# Questions at the surface of a RelE toxin: a binder, one change at a time

Target, the addiction module toxin RelE from Hyphomicrobiales (possibly one domain of it): MVALHRTRRFDKRVAALGSEERTRALKSLKQFLADPRHPSLHFEKLSGSDYRTIRVDMNFRIVMLQNFDGSFDLIDVDSHSTIYNKYG

Starting binder, a small protein of 89 residues: DIEEKIEKVIELLSEHFSPEEVSIIIEALEEKDGEHLEKILDYLLYILERIEEEDDDNEEYFAYILWLLRDMDADDIEFLLAIPYTDDD

A model of the two together, with the target as the first chain:
């Protein structure tokens, strides 16, 4: 079973989302725990880094970092283009 | 004790939000009851103690809290309670 932890930064970024994006982000996290390989998540490594992303919707992604024990820290949520600039 | 939780939540809300914002949040809380109310109070206690004293995020946290109260059910709140903060955050 996948374990998730969150950061205060992640909570702050979720707080900055609109309500529809918050609801979709929650749905994506629930799906990730149930099946991280579900095709709708587009779970992938961000090129040039150790960060991973899952899809919230057309525009938004959740950024994660995997720990040695296999758990994931939730780092950020932002638009795809902004995430590429920040982490890629 | 739910009454003690409510008092603590109001105290923490007053540290971060204006009296008008606190009043709106309390009104939304009063619409909740039973298990749902207790879970959302637990979650609010957890997150409010972790908001930094910087005030540039308060409008976003206000909207987040109202979203929790208006759009989330008890199972959603329980899901959020199951995702702890990292040790280093």
């Amino acid at each position: 079973m996948v374990a998730l932890h969150r950061t205060r930064r992640f909570d702050k970024r979720v707080a900055a989302l609109g309500s529809e994006e918050r609801t979709r982000a929650l749905k994506s996290l629930k799906q990730f725990l149930a099946d991280p390989r579900h095709p709708s998540l587009h779970f992938e490594k961000l090129s040039g880094s150790d960060y991973r992303t899952i899809r919230v919707d057309m525009n938004f992604r959740i950024v994660m970092l995997q720990n040695f024990d296999g758990s994931f820290d939730l780092i950020d949520v932002d638009s795809h283009s902004t995430i590429y600039n920040k982490y890629g | 004790d739910i009454e003690e939780k409510i008092e603590k939540v109001i105290e923490l809300l007053s540290e971060h939000f204006s009296p008008e914002e606190v009043s709106i949040i309390i009104e939304a809380l009063e619409e909740k009851d039973g298990e749902h109310l207790e879970k959302i109070l637990d979650y609010l206690l957890y997150i409010l103690e972790r908001i930094e004293e910087e005030d540039d995020d308060n409008e976003e946290y206000f909207a987040y809290i109202l979203w929790l109260l208006r759009d989330m059910d008890a199972d959603d709140i329980e899901f959020l309670l199951a995702i702890p903060y990292t040790d280093d955050d």

RelE toxins are best known as the toxic half of toxin–antitoxin pairs. The site on this one combines two characters. Arg6, Arg8, Lys12, Arg22 and Lys30 make much of it positively charged, while Ala15, Ala16, Leu26, Leu29 and Leu33 offer greasy ground. Asp11 and Asp73 add some negative charge. The binder meets this surface with its helices 3, 4 and 5 and the loops around them, including its C-terminal tail.

All structures and all verdicts on binding below are computed; none has been measured. Each variant carries one change to the baseline, the best design so far, which at first is the starting binder.

## 1. Tryptophan 67 to phenylalanine

Problem: Position 67 of the binder lies in helix 4. What happens when its large aromatic side chain is exchanged for a smaller one?

Solution: The change is predicted to impair binding, so the baseline stays as it is. Tryptophan 67 rests against the target's Ser19 and Arg22 and hydrogen-bonds to Thr23. Phenylalanine keeps only the contact with Arg22. A likely reason is that its side chain is smaller and cannot form hydrogen bonds.

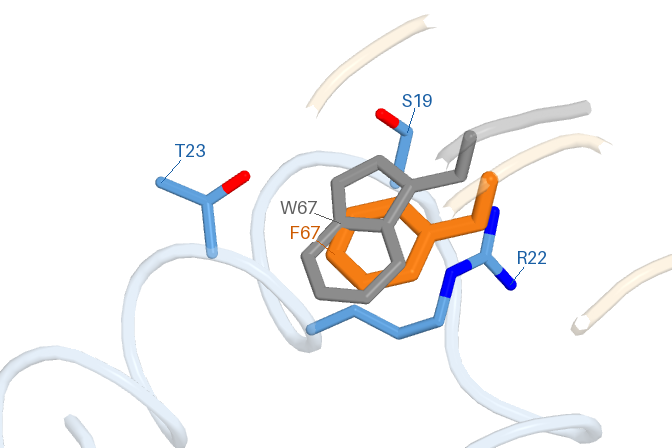
Tryptophan 67 to phenylalanine, with the old side chain in gray, the new one in orange and the target's Ser19, Arg22 and Thr23 in blue. In every panel, a dashed line is a polar contact in that particular model; a bond that most other predictions lack is treated as absent in the text.

## 2. Glutamate 52 to aspartate

Problem: Position 52 sits in the loop between helices 3 and 4. Does it matter if the acid there becomes one carbon shorter?

Solution: Binding is expected to stay about the same, and the change is not carried forward. Glutamate 52 forms a salt bridge with the target's Arg8, whereas aspartate only grazes that residue. The charge is the same but the reach is shorter. Perhaps this salt bridge contributes little to the prediction.

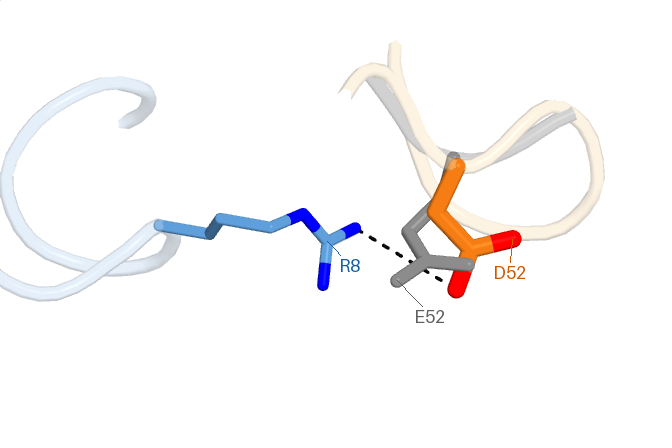
Glutamate 52 to aspartate, shown with the target's Arg8.

## 3. Aspartate 89 to glycine

Problem: Position 89 is the binder's last residue. What if its side chain is removed altogether?

Solution: This variant is predicted to bind more weakly, and the baseline keeps its aspartate. Aspartate 89 lies against the target's Arg8 and forms a salt bridge with it; glycine leaves only a faint contact. Tryptophan 67, which is unchanged, also loses its hydrogen bond to Thr23 in this model. The missing negative charge near an arginine is a plausible cause.

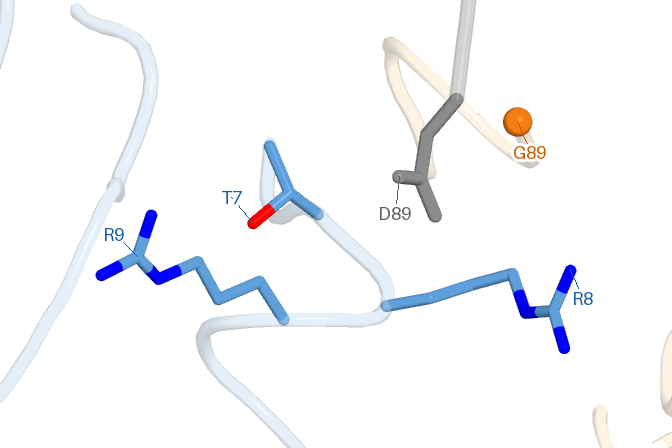
Aspartate 89 to glycine, shown with the target's Thr7, Arg8 and Arg9.

## 4. Alanine 63 to serine

Problem: Position 63 is in helix 4, close to the target's Arg22. What does a small hydroxyl group do there?

Solution: The change is predicted to improve binding, and serine 63 joins the baseline. Alanine 63 has only slight contact with Arg22, while serine hydrogen-bonds to it. The gain probably reflects a polar partner for a charged residue, at little cost in size. Elsewhere, the binder's Arg50 now comes near the target's Arg8, a pairing of like charges that evidently does not cancel the predicted benefit.

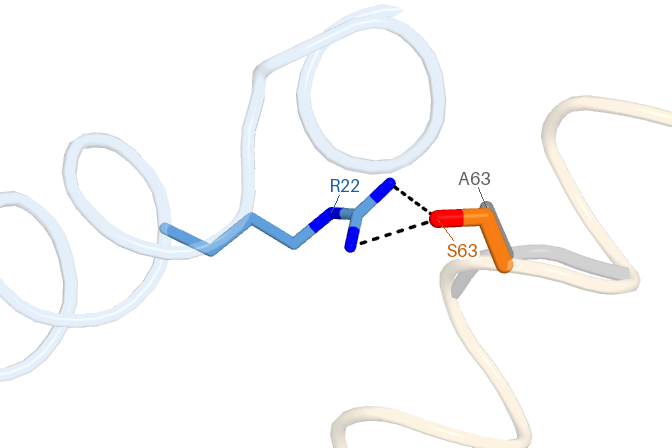
Alanine 63 to serine, shown with the target's Arg22.

## 5. Tryptophan 67 to phenylalanine, beside serine 63

Problem: The change from the first variant returns, now in a baseline that carries serine 63. Does the new neighbor alter the answer?

Solution: The change is predicted to diminish binding, this time by a large margin, and tryptophan stays. As before, contact with the target's Ser19 and the hydrogen bond to Thr23 disappear, while contact with Arg22 remains. The binder's Tyr61 gains contact with Lys12, and its Asp87 gains a salt bridge with Arg8, yet neither appears to make up for the loss. Once again, the smaller side chain with no hydrogen-bonding group is the likely reason.

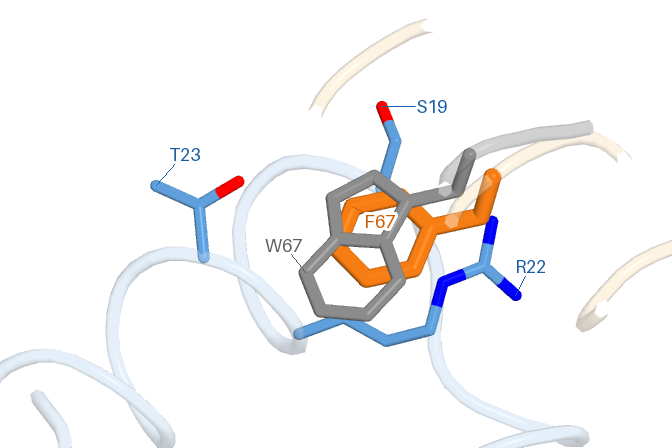
Tryptophan 67 to phenylalanine in the serine 63 baseline, shown with the target's Ser19, Arg22 and Thr23.

## 6. Aspartate 76 to arginine

Problem: Position 76 is in helix 5, where the target offers both Leu26 and Lys30. What if the side chain's charge is reversed?

Solution: The change is expected to hurt binding badly, and the baseline is unchanged. Aspartate 76 touches Leu26 and forms a salt bridge with Lys30. Arginine still touches Leu26, but the salt bridge is gone, presumably because two positive charges repel. The hydrogen bond from Trp67 to Thr23 is lost too, so the damage may not be purely local.

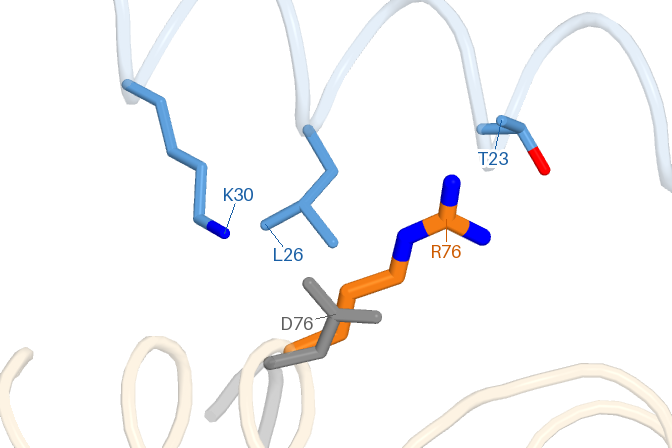
Aspartate 76 to arginine, shown with the target's Thr23, Leu26 and Lys30.

## 7. Isoleucine 47 to aspartate

Problem: Position 47 lies in helix 3, at the edge of the contact with the target's Asp11. How does an acid fare in place of a greasy side chain?

Solution: This variant is predicted to bind far more weakly, so isoleucine remains. Isoleucine 47 meets Asp11 only lightly, but aspartate sets a second negative charge beside it, and repulsion is the probable problem. The model also loses the binder's Tyr43 contacts with Arg6, including a hydrogen bond, and the contact of Glu60 with Ala15.

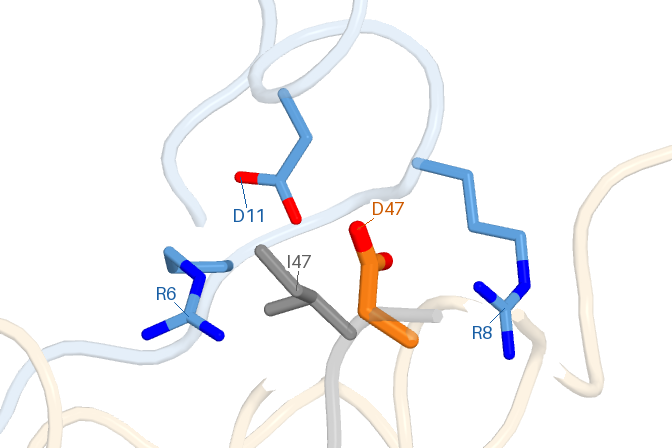
Isoleucine 47 to aspartate, shown with the target's Arg6, Arg8 and Asp11.

## 8. Threonine 86 to asparagine

Problem: Position 86 belongs to the C-terminal loop, beside the target's His5, Arg6 and Asp73. What does a somewhat larger, more polar side chain do there?

Solution: The change is predicted to impair binding, and threonine is kept. Both residues lie against His5 and share a backbone-to-backbone hydrogen bond with Arg6. Asparagine adds a hydrogen bond to Asp73 where threonine makes a packing contact. The binder's Arg50 meanwhile loses its contact with Arg8. These contacts do not clearly explain the result, which warns against equating an extra hydrogen bond with better binding.

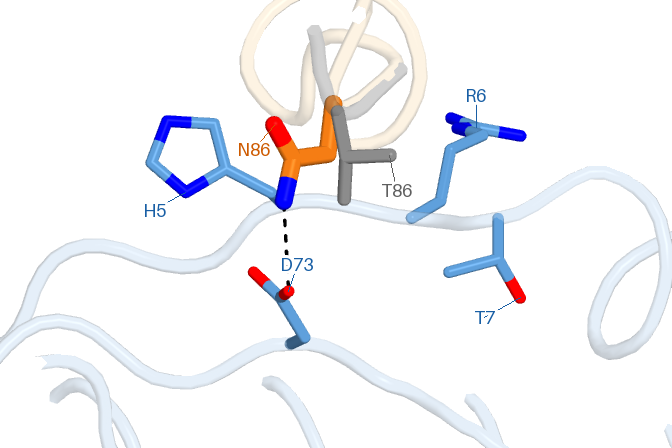
Threonine 86 to asparagine, shown with the target's His5, Arg6, Thr7 and Asp73.

## 9. Alanine 82 to valine

Problem: Position 82 is near the end of helix 5, at the fringe of the interface. Does a little extra greasy bulk matter?

Solution: The variant is predicted to bind more weakly, and alanine stays in the baseline. Alanine 82 has a marginal contact with the target's Leu4, and valine has no lasting one. So slight a difference does not account for the outcome.

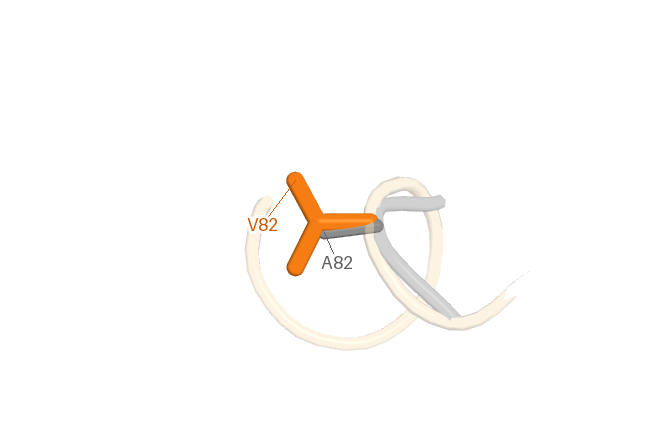
Alanine 82 to valine, with no target residue close enough to be drawn.

## 10. Phenylalanine 79 to glutamine

Problem: Position 79, in helix 5, faces the target's Leu26, Leu29, Lys30 and Leu33. Can a polar side chain take over from an aromatic one?

Solution: The change is predicted to diminish binding severely, and the baseline stands. Phenylalanine 79 nestles against all four of those residues, whereas glutamine keeps just a light touch on Lys30. A polar side chain is probably a poor match for a cluster of leucines. Contacts made by Glu60, Tyr61 and Leu80 elsewhere on the binder fall away as well.

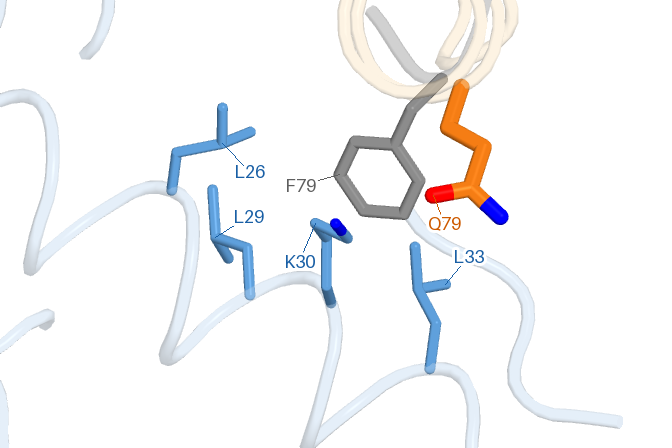
Phenylalanine 79 to glutamine, shown with the target's Leu26, Leu29, Lys30 and Leu33.

## 11. Tyrosine 61 to glutamate

Problem: Position 61 is in helix 4, by the target's Ala15 and within range of positive charges. Is an acid a fair trade for the aromatic ring?

Solution: The change is expected to hurt binding greatly, so tyrosine is retained. Tyrosine 61 rests on Ala15; glutamate gives that up for a salt bridge with Arg8. Other losses include the hydrogen bonds of Ser63 to Arg22 and of Trp67 to Thr23. It seems that the new charge pair does not repay the lost aromatic surface and the wider disturbance.

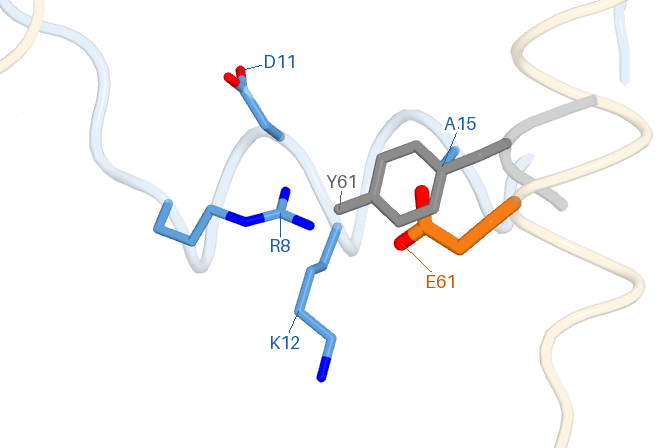
Tyrosine 61 to glutamate, shown with the target's Arg8, Asp11, Lys12 and Ala15.

## 12. Glutamate 60 to asparagine

Problem: Position 60, also in helix 4, lies over the target's Ala15 and Ala16. What if its charge is removed while a polar side chain is kept?

Solution: The change is predicted to boost binding, and asparagine 60 joins serine 63 in the baseline. Both side chains lie against the same two alanines, so the contacts alone do not explain the gain. An uncharged group may simply suit this small, apolar patch better, but that is only an inference.

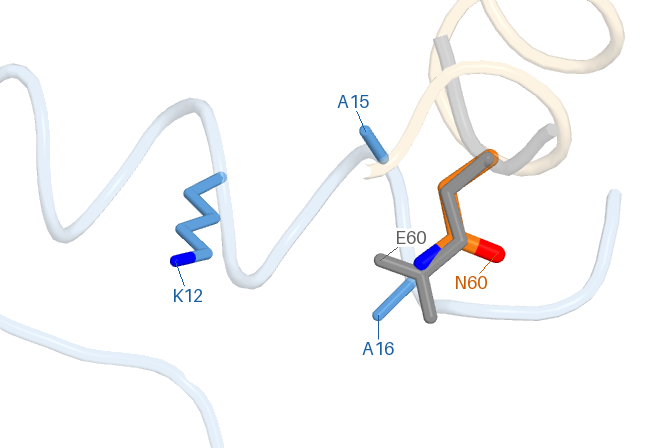
Glutamate 60 to asparagine, shown with the target's Lys12, Ala15 and Ala16.

## 13. Glutamate 21 to glutamine

Problem: Position 21 is in helix 2, away from the interface. Does neutralizing a charge there reach the target?

Solution: Binding is predicted to be essentially unchanged, and glutamate stays. Neither side chain has a lasting contact with the target, which fits the flat result.

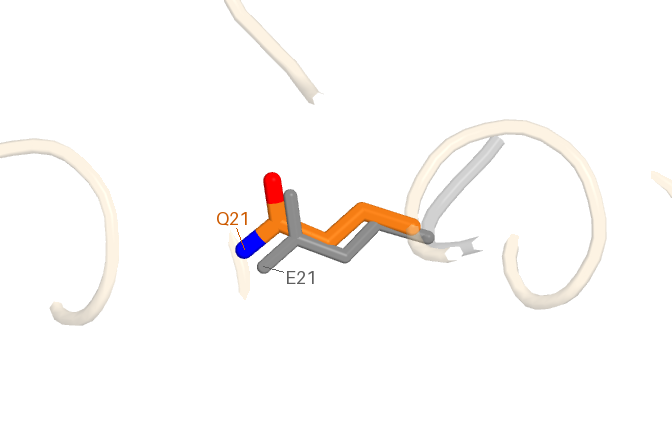
Glutamate 21 to glutamine, with no target residue close enough to be drawn.

## 14. Isoleucine 47 to valine

Problem: Position 47 comes up again, this time with a slightly smaller greasy side chain. Is the exact shape important?

Solution: The variant is expected to bind about as well as the baseline, which is left alone. Isoleucine's light contact with the target's Asp11 disappears with valine. Unlike aspartate at this position, valine brings no negative charge near Asp11, which may be why it is tolerated.

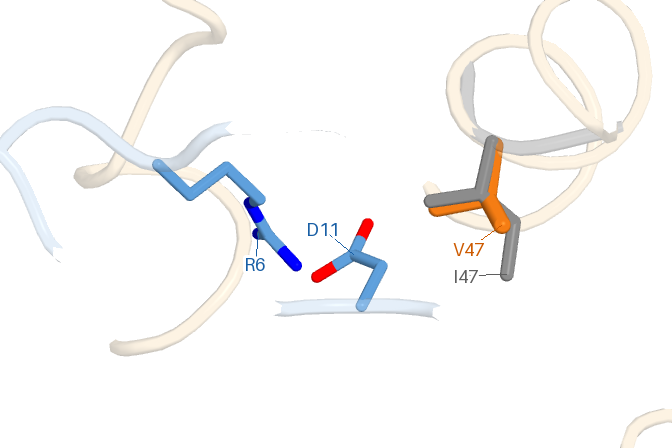
Isoleucine 47 to valine, shown with the target's Arg6 and Asp11.

## 15. Tyrosine 43 to leucine

Problem: Position 43, in helix 3, faces the target's Arg6. Can a greasy side chain without a ring or hydroxyl do the same job?

Solution: The change is predicted to impair binding, and tyrosine is kept. Tyrosine 43 lies against Arg6 and hydrogen-bonds to it, while leucine barely reaches it. Leucine cannot form that hydrogen bond, a probable part of the cost.

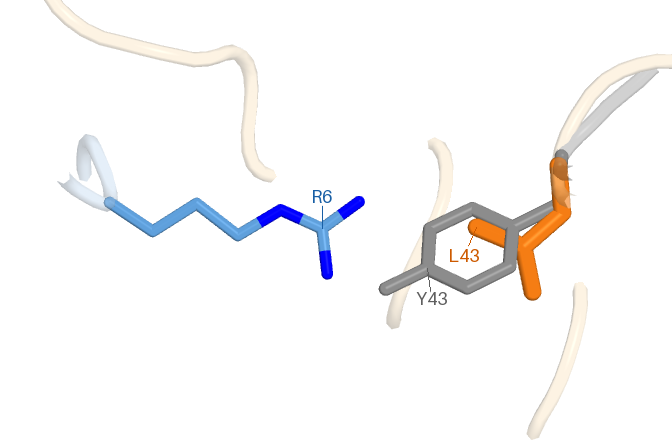
Tyrosine 43 to leucine, shown with the target's Arg6.

## 16. Arginine 50 to lysine

Problem: Position 50 is near the end of helix 3, close to the target's Arg8. Does it matter which positive side chain sits there?

Solution: Little difference is predicted in binding, and arginine remains. Arginine 50 has only a light contact with Arg8; lysine presses closer, bringing like charges together. Since both side chains are positive, the change may alter too little to register.

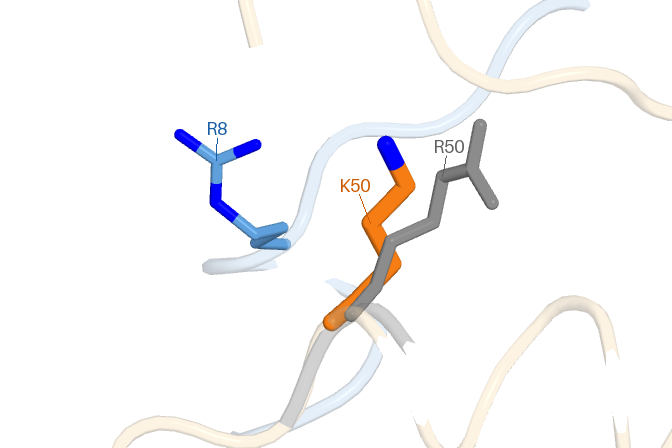
Arginine 50 to lysine, shown with the target's Arg8.

## 17. Tyrosine 64 to glutamate

Problem: Position 64, in helix 4, meets the target's Val14, Ala15 and Arg22. With an arginine nearby, how does an acid compare with an aromatic ring?

Solution: The change is predicted to diminish binding, and the baseline keeps tyrosine. Glutamate holds on to Ala15 and Arg22 but loses Val14, and the backbone hydrogen bond from Ser63 to Arg22 goes too. The likely cost is the ring's greasy surface.

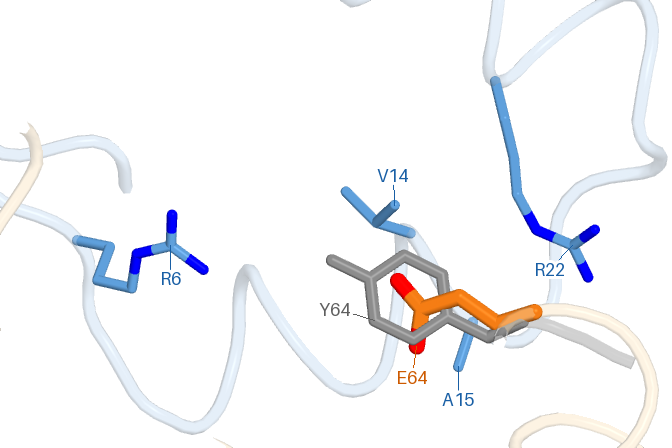
Tyrosine 64 to glutamate, shown with the target's Arg6, Val14, Ala15 and Arg22.

## 18. Aspartate 89 to serine

Problem: The last residue is revisited, with a small polar side chain instead of none. Is the acid needed here?

Solution: Binding is expected to hold about level, and aspartate stays in the baseline. Aspartate 89 touches Thr7 and Arg8 and hydrogen-bonds with Arg8 through both its backbone and its side chain. Serine gives this up for a faint contact with His5. In the same model, however, the binder's Asp87 forms a salt bridge with Arg8 and its Glu54 forms one with Lys12. These may compensate; the earlier glycine model, built on the starting binder, showed no such replacements.

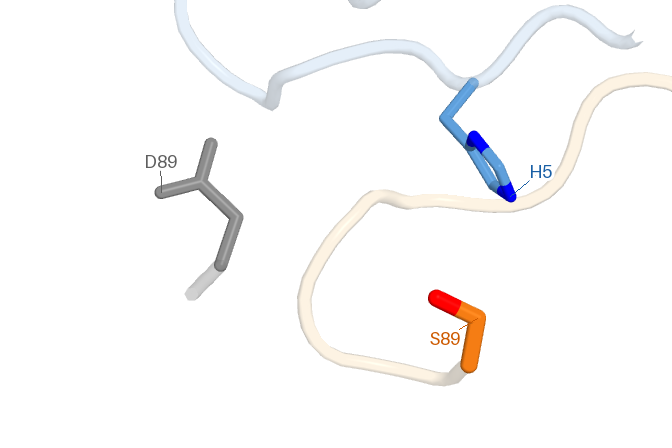
Aspartate 89 to serine, with the old binder laid onto the new pose and the target's His5 drawn.

## The final design

The overall best is the baseline with alanine 63 to serine and glutamate 60 to asparagine. It is predicted to bind far more tightly than the starting binder, and its modelled interface is a confident one, though whether it binds in reality is unknown.

Final binder: DIEEKIEKVIELLSEHFSPEEVSIIIEALEEKDGEHLEKILDYLLYILERIEEEDDDNENYFSYILWLLRDMDADDIEFLLAIPYTDDD

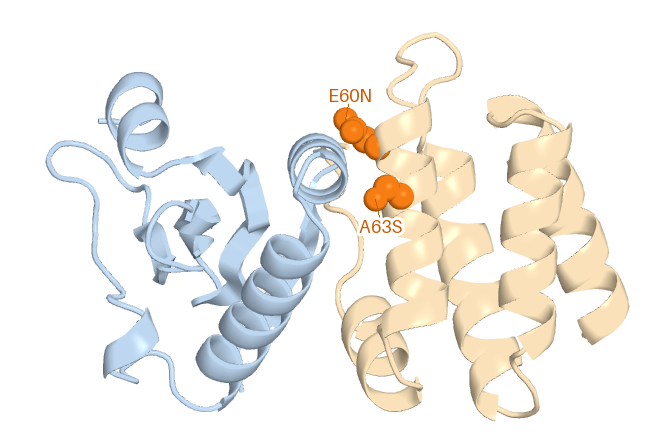
The whole final complex, with the target in pale blue, the binder in pale orange and the side chains that differ from the start as orange spheres.

## What this target wants from a binder

The predictions favor a binder that brings aromatic side chains to helix 4 and helix 5. Tryptophan at 67 is preferred to phenylalanine in both settings tried, and phenylalanine at 79 suits the leucines around Lys30 where glutamine does not. Tyrosines at 61 and 64 are favored over glutamate, even with positive charges nearby, and tyrosine at 43 over leucine, facing Arg6.

Small polar groups also have a place: serine at 63, beside Arg22, and asparagine at 60, over the alanines, though the reason for the latter remains uncertain.

Charge should answer charge. An acid at 76 pairs with Lys30, and arginine there is strongly disfavored. Position 47 tolerates isoleucine or valine, but not an acid beside Asp11. Yet not every salt bridge counts equally: shortening the acid at 52 costs little, and at 89 serine is tolerated although glycine, tested in the earlier baseline, is not.

Threonine at 86 and alanine at 82 are best left alone, for reasons the contacts do not settle. Ile83, Pro84 and Tyr85 touch the target as well, but no change was tried there, so their importance remains an open question.